Researcher: The target is (d)CMP kinase from Nitrososphaerota.

Target sequence: MARKKILILISGLAASGKSTLSKRLASTLGINYYSGGDALRRLAMSQGFSPVGKKWWDTEEGMRFLSMRQQDPMFDKKVDEELKKIAGEGSAVIDSWVLPWLIDEGFKIWLKTSVEARARRMQRRDKISFEEAVRVIQERDRKNQDLYYSLYGIKLGEDLKPFHLVLDTSNLGAEAVYKIVLTAVKQYFRLR

Starting minibinder sequence: MKLIAFFFVVLDEDGNEVGKALIREMEDGDYELKMKKPDSVKDPRIVFTGVSDFQVDDLFILR

Predicted complex (target, then binder):
Amino acid sequence: MARKKILILISGLAASGKSTLSKRLASTLGINYYSGGDALRRLAMSQGFSPVGKKWWDTEEGMRFLSMRQQDPMFDKKVDEELKKIAGEGSAVIDSWVLPWLIDEGFKIWLKTSVEARARRMQRRDKISFEEAVRVIQERDRKNQDLYYSLYGIKLGEDLKPFHLVLDTSNLGAEAVYKIVLTAVKQYFRLR
Amino acid sequence: MKLIAFFFVVLDEDGNEVGKALIREMEDGDYELKMKKPDSVKDPRIVFTGVSDFQVDDLFILR
Repeated sequence: MARKKILILISGLAASGKSTLSKRLASTLGINYYSGGDALRRLAMSQGFSPVGKKWWDTEEGMRFLSMRQQDPMFDKKVDEELKKIAGEGSAVIDSWVLPWLIDEGFKIWLKTSVEARARRMQRRDKISFEEAVRVIQERDRKNQDLYYSLYGIKLGEDLKPFHLVLDTSNLGAEAVYKIVLTAVKQYFRLR
Repeated sequence: MKLIAFFFVVLDEDGNEVGKALIREMEDGDYELKMKKPDSVKDPRIVFTGVSDFQVDDLFILR
């Protein structure tokens, strides 16, 4: 039985829960999950590296590849181009910062989550203080907002017009978020 | 019996509110989406607006 392509793009600011949600959705739907790390590995392969295993990033070869990010102003665009290729290959849930703005395909979800809620999630996950979690989150958000504005003119988290579902998760538990998103996805792709 | 519903506005391509949507818990534990929008809106966007509990006979808030 041929199935319609199911492409789901999930984005959100730091510690919004996009990775956890994306993995769970992919598992439920029986389709692949991809992230920026997968795109980074593919970029390395396309440039002649052999990124095999989790520890490759700690090798001399891996560190040489990653140092290219500091030397190549187009590096992050190249990573985003690998994500576009992944999106073109078949059904997937893709967890990314900016892909929903870069392609016209897929069901696009923005997880809108307050700094307080994201900091509480990071505090539990990483066992750090709330104040430290807030600082880390704001620093990561600022870095990515600056990067993607510089590369594409995208105001990350502000211009949400590309998204089919904008879900404020600040006061929702993970199970509710999952059920809401799964229900919307099933409707969009006309799944059982 | 009280069930939970999640409410959304439906936006068109230009960001104008053109409809309403609701995702609710069914008595069997499954969830459903109900949406009202003009047929001309082919690629609707939904934005969460709130949550409420409800009784089954109150479900026709969405029209």

Modeller: All structures and binding changes here are computational predictions, not observations.

Researcher: What does R45F do, in the binder's fourth strand?

Modeller: It is predicted to diminish binding sharply. Arginine hydrogen-bonds to the backbone of target K161 and rests against K161, F163 and H164. Phenylalanine's side chain cannot donate that bond, which may be why the variant has no reliable placement.

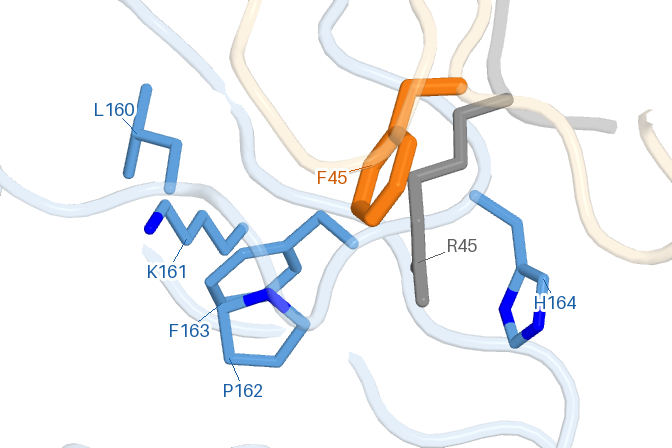
R45F beside target L160 to H164, with the old side chain gray, the new one orange and target residues blue. These views use one predicted model apiece and draw its polar contacts as dashes; the text goes by what most predictions agree on, which may be fewer bonds.

Researcher: And D14E+L33Q, in a loop and the third strand?

Modeller: That variant is predicted to bind far worse. Binder D14 has no steady target contact, while L33 lies against target Q187. Making that leucine polar is the likelier cause, but the mutations come together and the new geometry is uncertain.

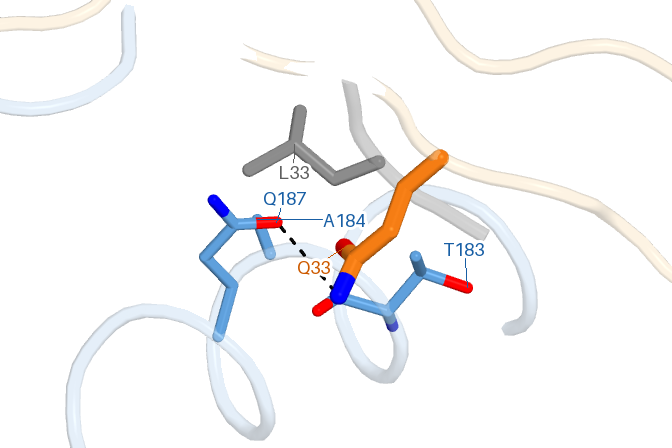
L33Q with target T183, A184 and Q187.

Researcher: What about I23V, in the second strand?

Modeller: It is predicted to bind worse. Isoleucine sits against I180 and T183 on a target helix. Valine is a carbon shorter and may fill that space less well, though its contacts cannot be assigned reliably.

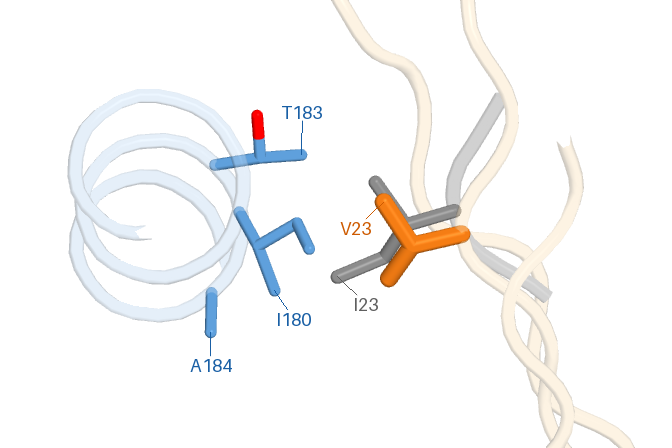
I23V with target I180, T183 and A184.

Researcher: How does R45I+V47W fare?

Modeller: The pair is predicted to diminish binding, leaving the docking uncertain. Isoleucine cannot make arginine's hydrogen bond to target K161, and tryptophan adds bulk where the fourth strand's V47 meets target V166. Either could be responsible.

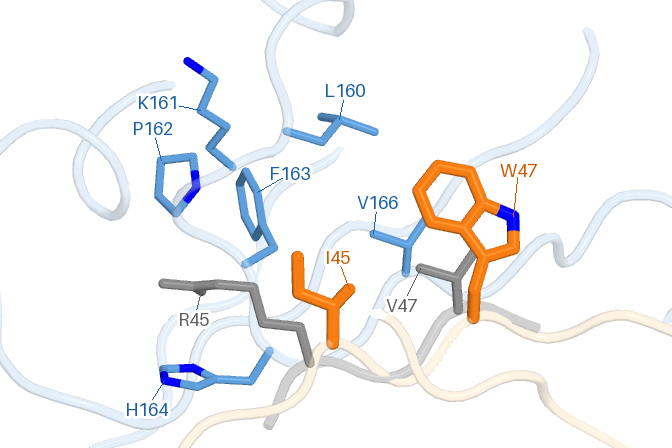
R45I+V47W with target L160 to H164 and V166.

Researcher: Further along that strand, what does F48Y do?

Modeller: It is predicted to bind about as well, so the starting design remains the incumbent. Both rings contact target L167 and D168, and both residues pair backbone to backbone with target V166. Tyrosine adds a backbone hydrogen bond with D168, to no evident benefit.

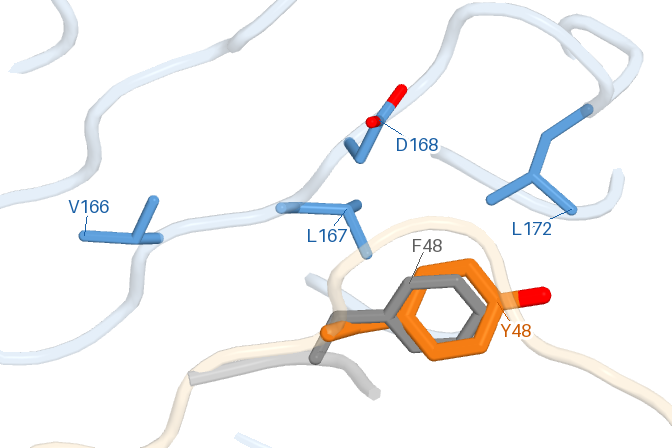
F48Y with target V166, L167, D168 and L172.

Researcher: And L33V?

Modeller: This mutation is predicted to diminish binding greatly, and no dependable bound arrangement emerges. Valine is still hydrophobic, so the contact with target Q187 probably depends on leucine's reach and shape.

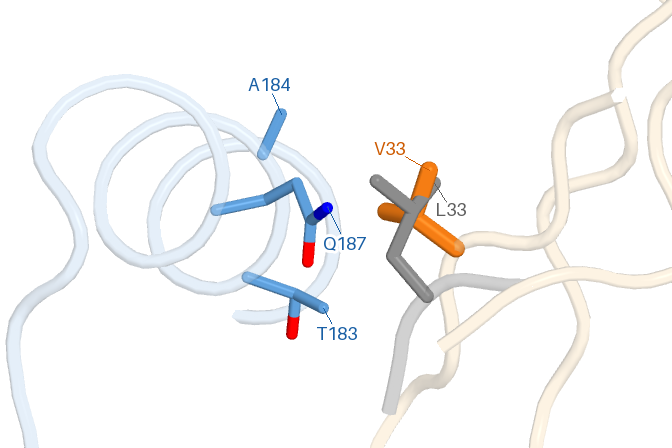
L33V with target T183, A184 and Q187.

Researcher: What happens with F48M?

Modeller: It is predicted to bind far better and becomes the incumbent. Methionine keeps the backbone bond with target V166 and the contacts with L167 and D168, and also reaches L172. Its flexible, unbranched chain may fit between these leucines better than a rigid ring. Meanwhile, target I180 trades its contact with binder I23 for one with Y31.

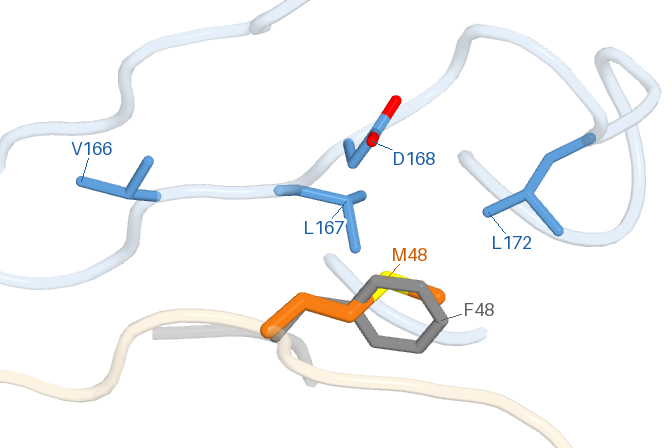
F48M with target V166, L167, D168 and L172.

Researcher: What does adding V47F do?

Modeller: Predicted binding is essentially unchanged, so valine stays. The larger ring touches target L160 as well as V166, and binder I23 regains target I180. However, binder R45 stops packing against target K161 and binder M48 loses target L172, so gains and losses may cancel.

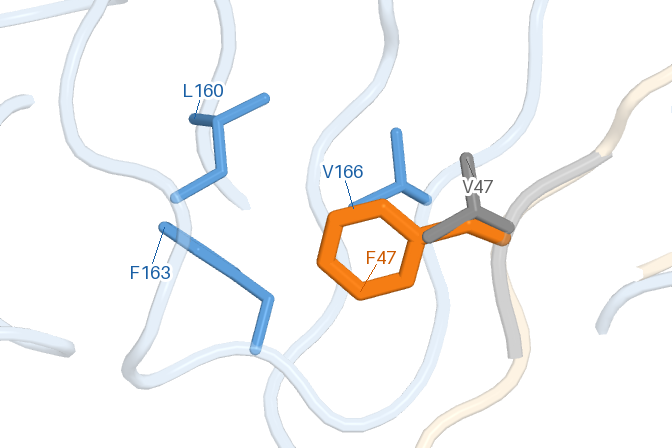
V47F with target L160, F163 and V166.

Researcher: How about R45H+V56E?

Modeller: Together they are predicted to boost binding, and both are carried forward. In the previous incumbent, R45 hydrogen-bonds to the target backbone at L160, K161 and F163 and leans on K161 and H164. Histidine keeps the K161 and F163 bonds and nestles against P162, F163 and H164, suggesting that a compact polar ring suits this loop. Binder I23 loses target T183. Position 56, in the binder's helix, has no steady target contact before or after, but this trial cannot separate the mutations' effects.

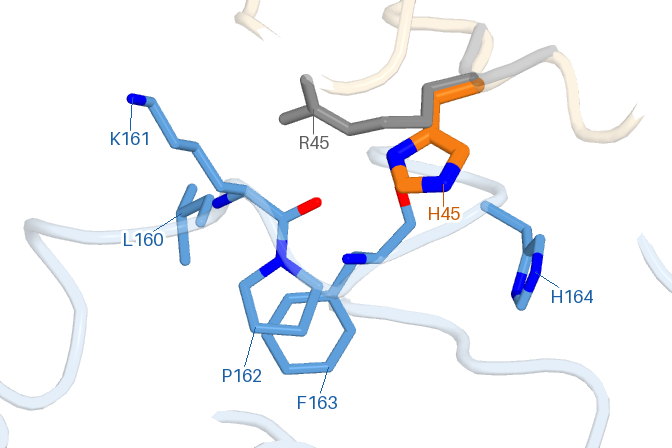
R45H with target L160 to H164.

Researcher: What does Y31D do, in the third strand?

Modeller: The variant is predicted to bind much worse and cannot be placed with confidence. Tyrosine covers K179, I180 and T183 on the target helix. Aspartate might seem a partner for that lysine, but it probably gives up too much packing surface.

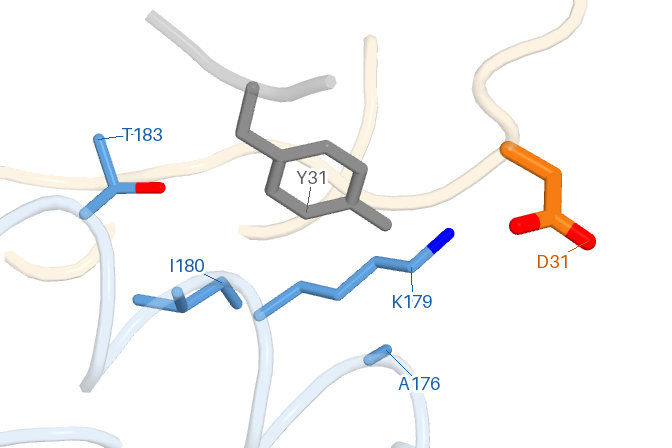
Y31D, overlaid on the earlier design's pose, with target A176, K179, I180 and T183.

Researcher: And M48Y?

Modeller: It is predicted to diminish binding substantially. Tyrosine retains target V166, L167 and L172 and exchanges packing against D168 for a backbone hydrogen bond, while binder I23 regains target I180. These contacts do not explain the large drop, though it agrees with tyrosine earlier only matching phenylalanine.

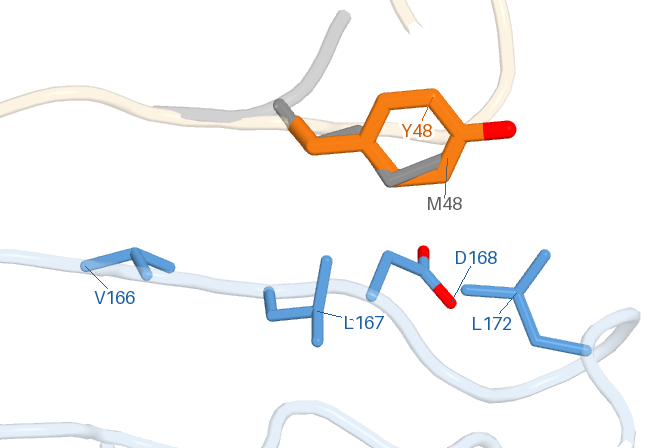
M48Y with target V166, L167, D168 and L172.

Researcher: What about M48I?

Modeller: This too is predicted to bind far worse, with no trustworthy docked structure. Isoleucine resembles methionine in size but branches near the backbone, which may prevent the same fit against target L167, D168 and L172.

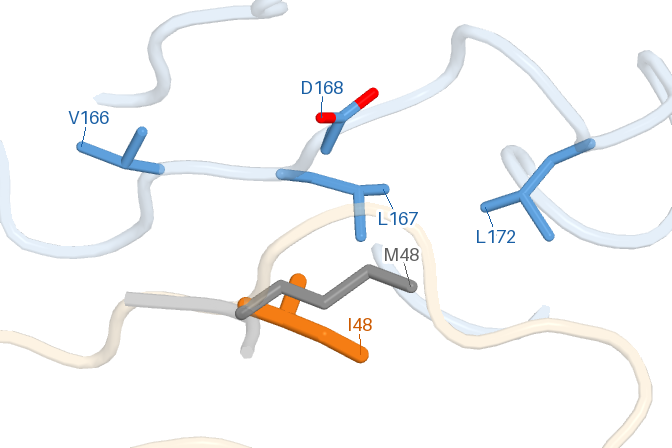
M48I with target V166, L167, D168 and L172.

Researcher: How does H45F+M48I fare?

Modeller: The combination is predicted to diminish binding severely, and its placement is unclear. Phenylalanine cannot make histidine's bonds to the target backbone at K161 and F163. Since M48I alone is already very costly, the share due to H45F is unknown.

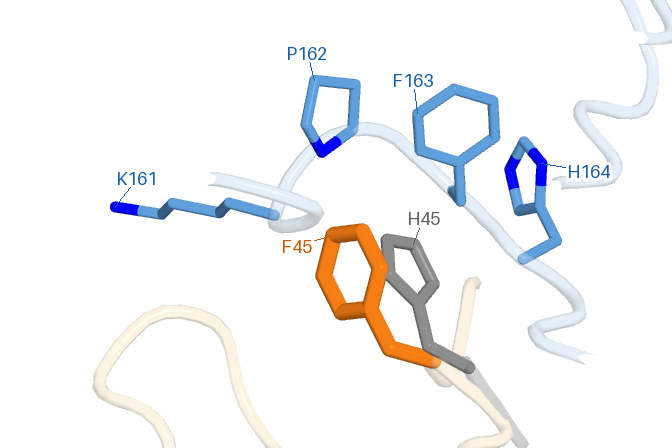
H45F with target K161 to H164.

Researcher: And Y31F+H45K?

Modeller: That design is predicted to bind worse. F31 keeps target K179 and T183 but loses I180. K45 still bonds to the backbone of target K161 and touches F163 and H164, but loses the F163 hydrogen bond and the P162 contact. Binder I23 picks up target I180 and T183, apparently without compensating. Neither mutation can be singled out.

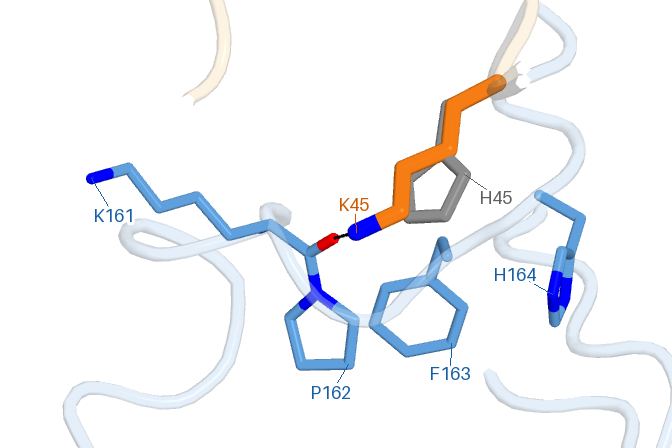
H45K with target K161 to H164.

Researcher: What does I4R do, in the first strand?

Modeller: It is predicted to boost binding and joins the incumbent. Isoleucine has no steady target contact, arginine only grazes target L172 and A176, and binder I23 regains target I180. A long polar side chain may suit the interface's rim, but such light contacts do not fully explain the gain.

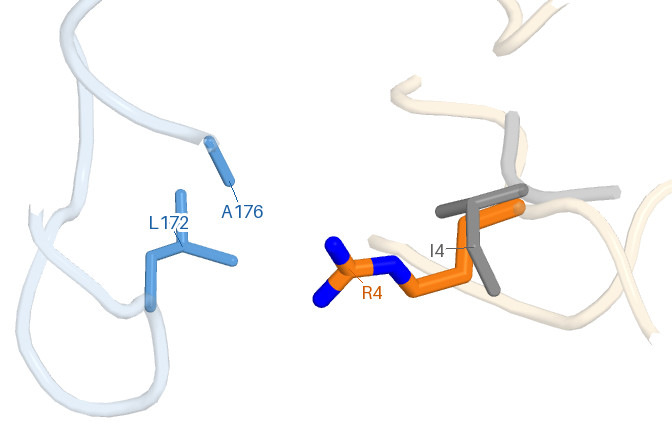
I4R with target L172 and A176.

Researcher: Which design is best overall?

Modeller: The one carrying I4R+R45H+F48M+V56E, which is predicted to bind far better than the start and has a confidently modelled interface.

Its sequence: MKLRAFFFVVLDEDGNEVGKALIREMEDGDYELKMKKPDSVKDPHIVMTGVSDFQEDDLFILR

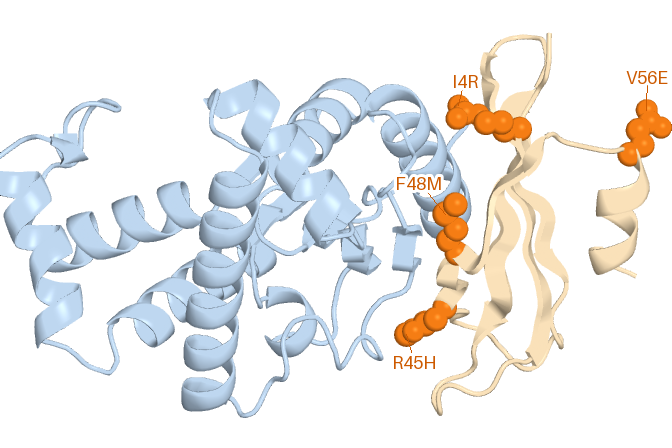
The whole final complex, with the target pale blue, the binder pale orange and side chains that differ from the start as orange spheres.

Researcher: What does this target want from a binder?

Modeller: The predictions favor a binder strand paired with the target's own, through backbone bonds from binder I46 and M48 to the target's H164 to V166 stretch. Position 48 does best with flexible methionine against target L167 and L172, ahead of aromatic rings or isoleucine. At 45, they favor a hydrogen-bond donor for the target loop's backbone, with histidine leading, although it appears only alongside V56E. Enlarging V47 to phenylalanine brings no advantage.

Against the target helix, they favor keeping isoleucine at 23, tyrosine at 31 and leucine at 33, with arginine at 4 on the rim. Binder F6 and F8 add hydrophobic packing and binder D43 hydrogen-bonds to target H164, though no trial varies them. The changes to avoid, on these predictions, are shorter side chains at 23 and 33, aspartate at 31, and purely hydrophobic residues at 45.